The target is an archaeal DUF192 domain-containing protein, possibly a single domain of a longer chain, and the binder is a 116-residue nanobody.

Target sequence: MAMIQNITKKKHLIKNVKYCNSFISKSLGAMFKRRVDKAYVFPLDFESKYAATIHMMFVFTPLVVLWLNSERVVIDKVLAKPWHVYAPSEPARWVIELPPKHVDHVEIGDYLEFL

Starting nanobody sequence: EVQLVESGGGLVQAGGSLRLFCAASGFTFSGNNIAWLRQAPGKRREWVALIFGDGRIEYADSVKDRFTISRDNAKNTVSLQMNSLKPEDTAIYFCARFIGRAFDLWGQGTQVTVSS

This is the structural model for those sequences.
Amino acid sequence: MAMIQNITKKKHLIKNVKYCNSFISKSLGAMFKRRVDKAYVFPLDFESKYAATIHMMFVFTPLVVLWLNSERVVIDKVLAKPWHVYAPSEPARWVIELPPKHVDHVEIGDYLEFL
Amino acid sequence: EVQLVESGGGLVQAGGSLRLFCAASGFTFSGNNIAWLRQAPGKRREWVALIFGDGRIEYADSVKDRFTISRDNAKNTVSLQMNSLKPEDTAIYFCARFIGRAFDLWGQGTQVTVSS
């Protein structure tokens, strides 16, 4: 089932999810979208701080960007602005993009399920 | 082997200038997206300037009007001219290539230290 759940808060976050094959790839996620109504889940092959850096060029709306460690715990969160670049404060195994309405639905330290 | 190598870092007094260079081997900068980022001790890595393959340029607000990114396709280099340097510009500066949403190639970095 294609869904992201916040296990820590006992809530469903979003049911419209695109799983990308890899973060280090040509995958565009929310780029060039007029409207963003789904989540994008990007795996990395290993935990990394710098390889998990994401850019917002050609992303036309703010997005909630989450970085998760190998245990699927949120280690960083930003409300990312168009035309900016963001790196996590800690090594990440997953990068997740969410529509901006979810900014208060997830906090650092929350455990998520999405596999 | 595909590589990025930064150079030109050093110690400079506040108000001074430095020029950083990023050299590519194994690929050409023409048509590629290149960024300068920096990381100060104890801080997150942050972006400084981007130059897209089509020539479009973006700057972080903190360096706009002081820093200039440029590309020399004949020399296969990207440079960052840094003017009016401030102590808060002290950091390791990295050159990186980006594709999709990610930065797929990083240099090792060059230290810039701005003394008051």

Numbering is sequential along each chain and follows no antibody scheme. The site consists mostly of target loops, including the stretch from Y50 to F58 and neighbors such as M31 and V85, with acidic D76 and E97 on strands. The nanobody meets it with CDR2, CDR3 and part of its framework. All structures and binding effects here are model predictions, so experiments might show otherwise.

## Design 1: L50F/A102F

The starting nanobody is the first template. Its L50, in CDR2, touches target M57 and V85, and its A102, in CDR3, touches target F23 and I24. When introduced into this binder, L50F/A102F is predicted to improve binding, and the design becomes the template.

F50 keeps the leucine's partners and adds target H55. F102 occupies a different, largely hydrophobic patch formed by target F42, A52, T53, I54 and V95. Burying more nonpolar surface probably outweighs the contacts lost at binder Q39 and I99, though this design cannot separate the two mutations.

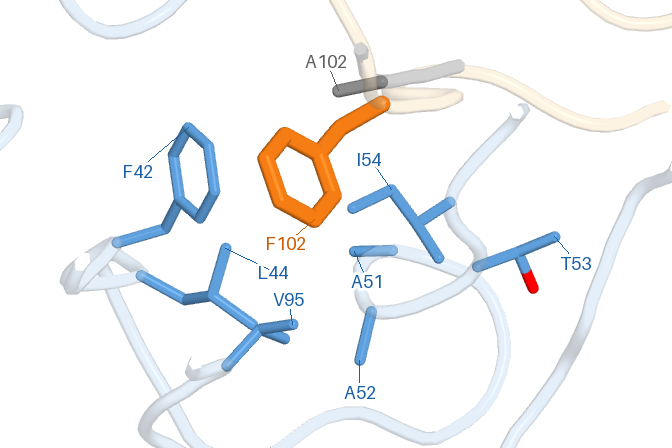
A102F among target F42, A52, T53, I54 and V95, with the old side chain gray, the new one orange and target residues blue. Throughout, dashed lines are the polar contacts of just the one model drawn; the text follows the consensus of the predictions, so the two can differ.

## Design 2: F103Y

Binder F103, in CDR3, lies against target T53, H55 and V85. The prediction classifies F103Y as strongly affinity-reducing, and the template stays.

The mutant cannot be placed reliably on the target, so there are no new contacts to read. One possibility is that the added hydroxyl finds neither room nor a partner.

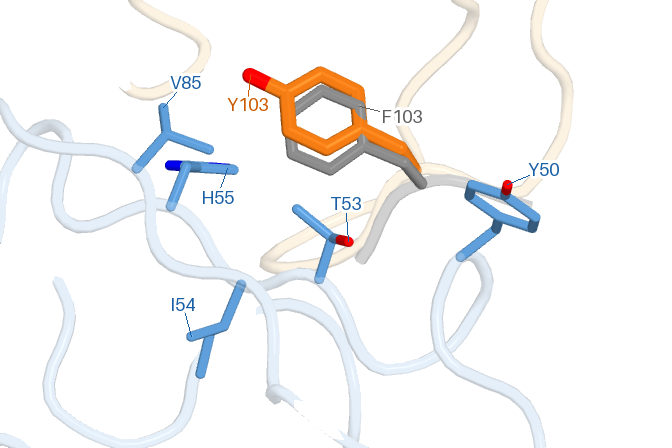
F103Y beside target T53, H55 and V85.

## Design 3: E58Y

Binder E58, in CDR2, only grazes target F58. Grafting E58Y onto the template improves its modelled grip, and the mutation is carried forward.

The tyrosine rests on target M57 and F58. An aromatic ring likely suits these nonpolar side chains better than a carboxylate, which is costly to take out of water.

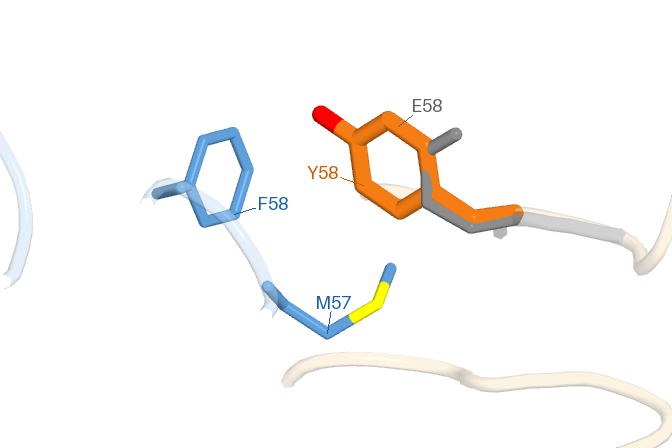
E58Y beside target M57 and F58.

## Design 4: Y58E/F102S

Binder Y58 covers target M57 and F58, while F102 contacts target F42, A52, I54 and V95. From the prediction, it seems that Y58E/F102S is highly unfavorable to binding. Neither mutation is kept.

E58 touches target W83 instead, and S102 only brushes the surface. Binder R101 also loses its hydrogen bond to target L28 and its contact with I54. Uncovering two hydrophobic patches together probably accounts for the large drop.

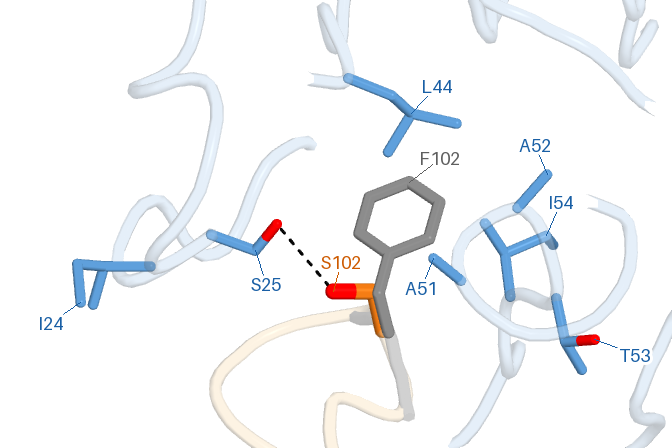
F102S near target A51, A52, T53 and I54.

## Design 5: Y58F/F102W

The same binder residues change: Y58, on target M57 and F58, and F102, in the patch around target F42. For predicted binding, Y58F/F102W is detrimental, so the template stands.

The phenylalanine at binder position 58 retains both partners. W102 still reaches the patch and adds a hydrogen bond to the target K26 backbone, while binder W47 loses one to the target W83 backbone. The larger indole may force an awkward fit, but the missing tyrosine hydroxyl could also matter.

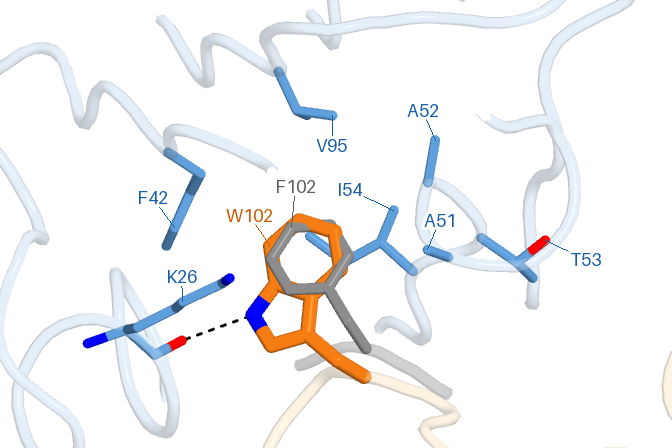
F102W with target K26, F42, I54 and V95.

## Design 6: F98Y/F103D

In CDR3, F98 touches target H55, and F103 touches target T53, H55 and V85. When introduced into the template, F98Y/F103D is expected to impair binding, and it is dropped.

Y98 contacts target T53 and H55. D103 touches target Y50 and makes a backbone hydrogen bond with T53, but leaves H55 and V85. Losing that aromatic cover is a plausible cost, although the two mutations are not separated.

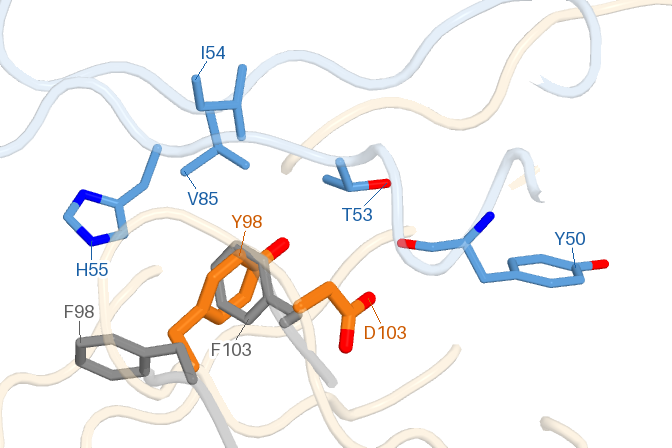
F98Y/F103D with target Y50, T53, H55 and V85.

## Design 7: F102Q

Binder F102 sits against target F42, A52, I54 and V95. The computed classification of F102Q is affinity-reducing, so phenylalanine stays.

Of those partners, glutamine keeps only F42. This single mutation shows that position 102 matters in its own right, probably because a flexible polar amide covers the hydrophobic patch poorly.

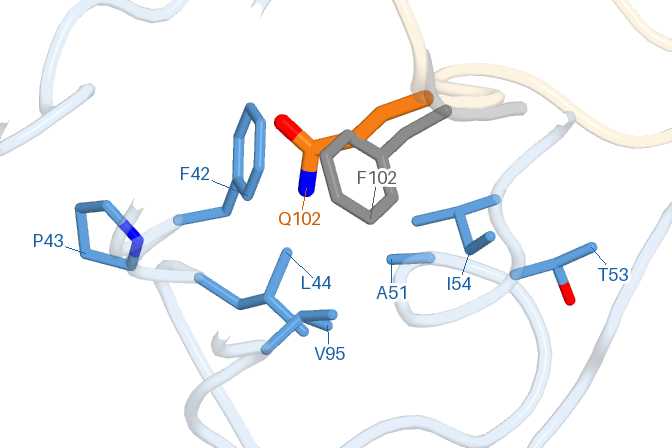
F102Q near target F42, I54 and V95.

## Design 8: R101L

Binder R101, in CDR3, forms a salt bridge with target E97, hydrogen-bonds to the backbones of L28 and H55, and lies along M31 and I54. Grafting R101L onto the template greatly loosens its predicted grip, and arginine is retained.

Leucine preserves the backbone pairing with target H55 and touches F42 and I54. Its side chain cannot donate hydrogen bonds, which likely leaves E97 and the nearby backbone carbonyls without a partner.

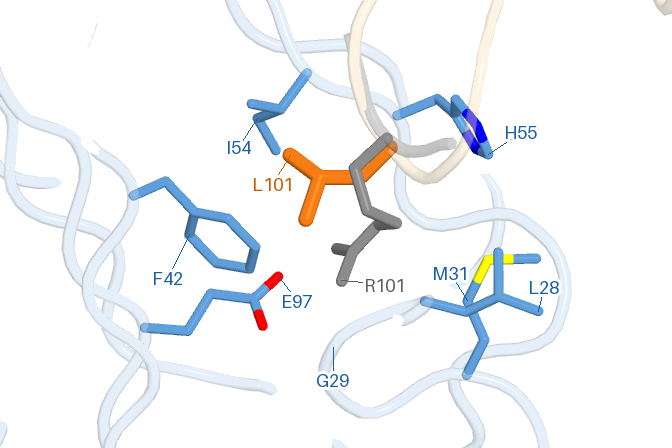
R101L with target L28, M31, H55 and E97.

## Design 9: F98W

Binder F98 leans on target H55. It seems that F98W, placed in the template, is unfavorable to computed binding. The template is unchanged.

Tryptophan still touches H55, and binder W47 gains packing against target W83. These contacts do not explain the decline.

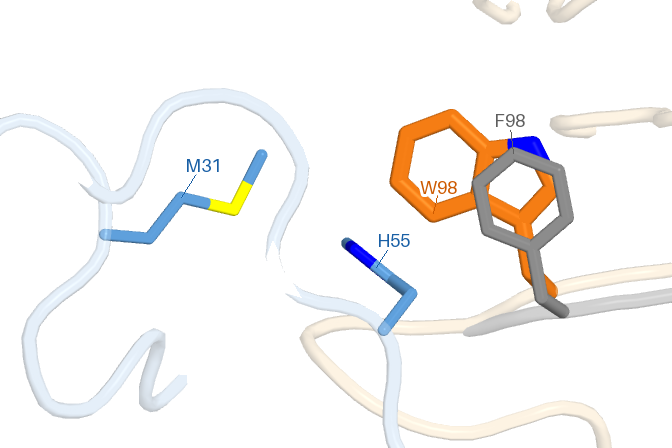
F98W beside target M31 and H55.

## Design 10: F50S

Binder F50 spans target H55, M57 and V85. For binding to the target, F50S is predicted to be detrimental, and it is not kept.

Serine barely reaches target M57, and binder Y58 loses that residue too. Binder F52 and F98 pick up contact with M57, but apparently cannot replace a large side chain bridging the two target loops.

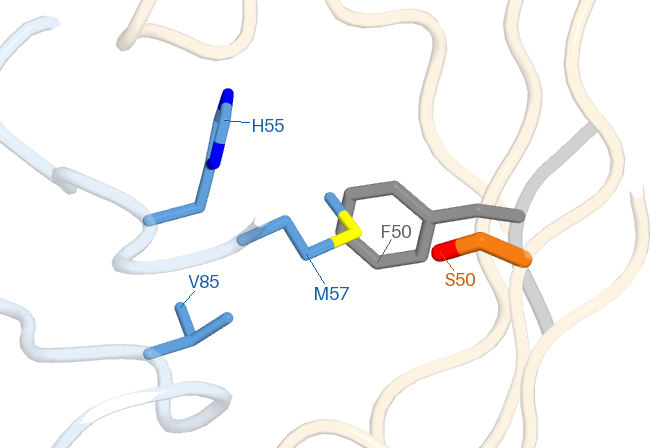
F50S facing target H55, M57 and V85.

## Design 11: Y58F/F102Y

Binder Y58 rests on target M57 and F58, and F102 on target F42, A52, I54 and V95. When introduced into this binder, Y58F/F102Y severely impairs modelled binding. The template stays.

Both rings keep most or all of their partners, but binder R101 loses its hydrogen bond to target L28 and its contact with I54. A hydroxyl in the hydrophobic patch may unsettle CDR3, though Y58F is not tested alone and may share the cost.

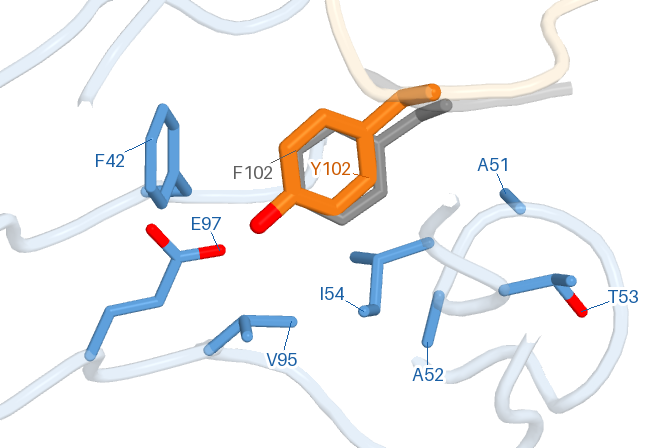
F102Y among target F42, I54, V95 and E97.

## Design 12: I99T/F103Y

In CDR3, I99 touches target S25, and F103 touches target T53, H55 and V85. The mutant I99T/F103Y is classed by prediction as strongly affinity-reducing and is discarded.

No trustworthy binding arrangement emerges. F103Y does the same alone in design 2, so it is probably sufficient here, and I99T offers no rescue.

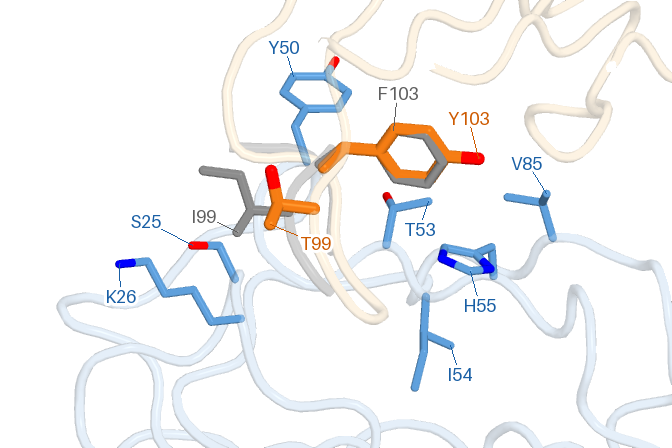
I99T/F103Y with target S25, T53, H55 and V85.

## Design 13: F52W/R101Q

Binder F52, in CDR2, contacts target F58, while R101 engages target E97 and the backbones of L28 and H55. Grafting F52W/R101Q onto the template improves its predicted grip, and this design becomes the template.

W52 stays on target F58. Q101 keeps the bonds to target H55 and hydrogen-bonds to E97 and the A30 backbone, while binder F102 gains contact with target T53. Set beside R101L, this suggests that position 101 needs hydrogen-bond donors more than a positive charge. The gain itself could come from either mutation.

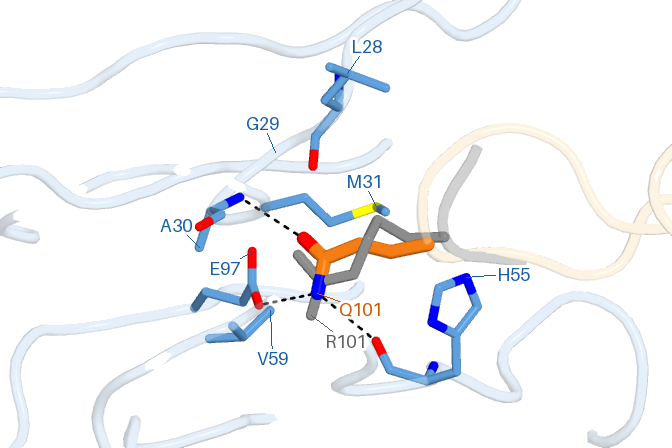
R101Q with target A30, M31, H55 and E97.

## Design 14: S30R/F98L

Binder S30, in CDR1, has no persistent target contact, and F98 touches target H55. It seems that S30R/F98L is essentially inconsequential for predicted binding, so the template is kept.

R30 finds no stable partner either. L98 maintains the H55 contact, while binder L37 loses touch with target V85. An aromatic ring therefore appears optional at position 98.

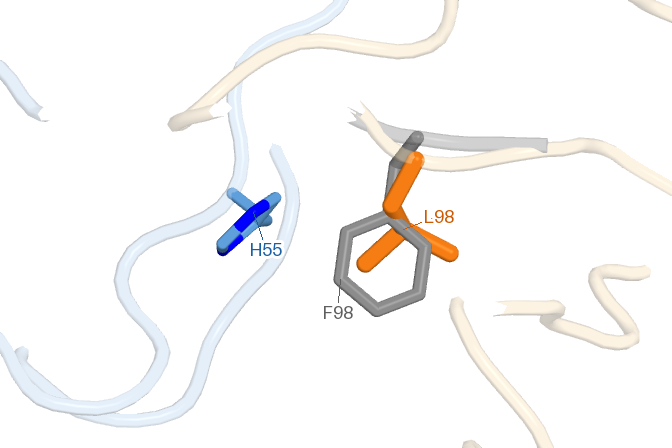
F98L beside target H55.

## Design 15: F50R/Y58N

Binder F50 covers target H55, M57 and V85, and Y58 covers target M57 and F58. For computed binding, F50R/Y58N is highly detrimental, and both mutations are dropped.

The modelled complex is too uncertain to assign contacts. Putting charged and polar groups in place of two rings probably dismantles the hydrophobic packing around target M57.

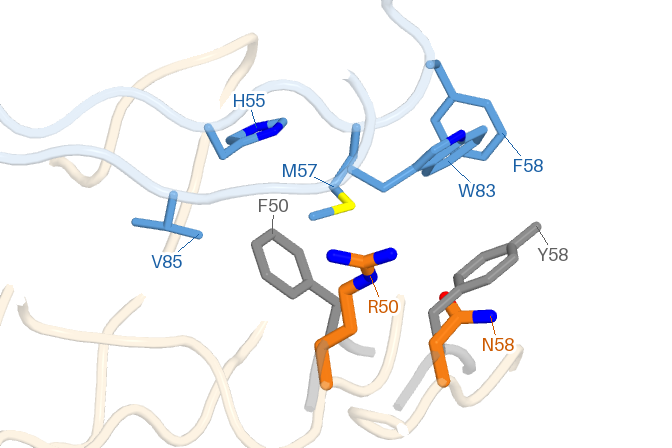
F50R/Y58N with target H55, M57, F58 and V85.

## Design 16: Y58G

Binder Y58 lies across target M57 and F58. When introduced into the template, Y58G is predicted to impair binding, so tyrosine stays.

Glycine makes no lasting contact, and binder R45 loses its hydrogen bond to target T53. In agreement with design 3, the ring's packing is the likely benefit at this position.

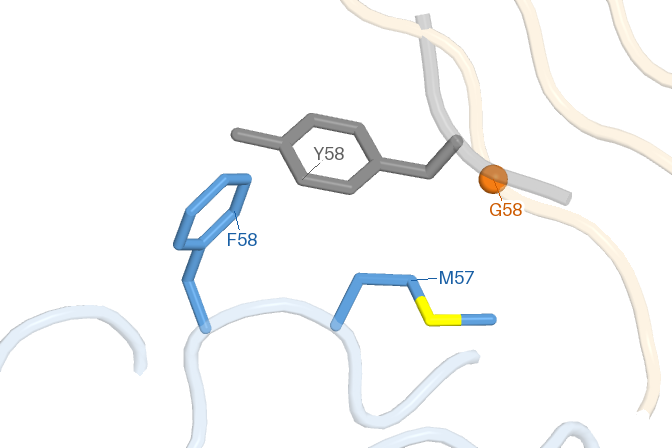
Y58G beside target M57 and F58.

## The best design

Design 13 is the best overall, carrying L50F/F52W/E58Y/R101Q/A102F. Its predicted binding is far better than that of the starting nanobody, and its interface is modelled with confidence.

Final sequence: EVQLVESGGGLVQAGGSLRLFCAASGFTFSGNNIAWLRQAPGKRREWVAFIWGDGRIYYADSVKDRFTISRDNAKNTVSLQMNSLKPEDTAIYFCARFIGQFFDLWGQGTQVTVSS

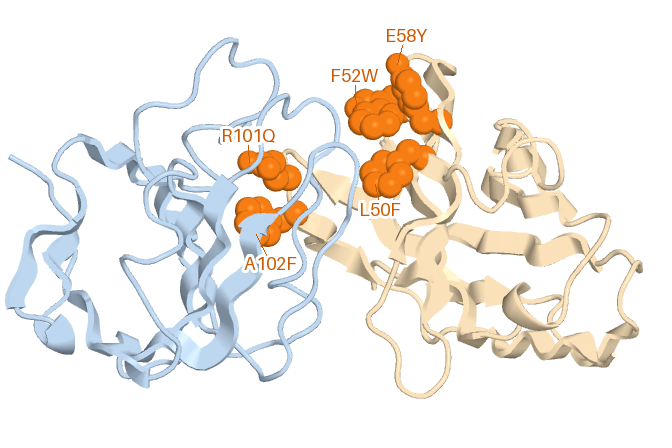
The whole final complex, with the target pale blue, the binder pale orange and side chains that differ from the start as orange spheres.

## What the target wants

The predictions favor a CDR3 that pairs its backbone with target H55 and places phenylalanines at 102, against target F42, I54 and V95, and at 103, against target T53, H55 and V85. Position 101 needs a donor that reaches target E97 and nearby backbone, such as glutamine or arginine. Position 98 appears to accept phenylalanine or leucine.

In CDR2, they favor aromatic side chains at 50, 52 and 58 around target M57 and F58. The unmutated framework completes the interface, with binder R44 on target D76, W47 on target M57, H84 and V85, and R45 and W106 on target Y50.

The predictions argue against small or charged replacements at binder 50, 58 and 102, glutamine at 102, leucine at 101 and tryptophan at 98. Even similar rings deserve caution: tyrosine at 103 sharply weakens modelled binding, and designs with tyrosine or tryptophan at 102, each paired with Y58F, also lose ground.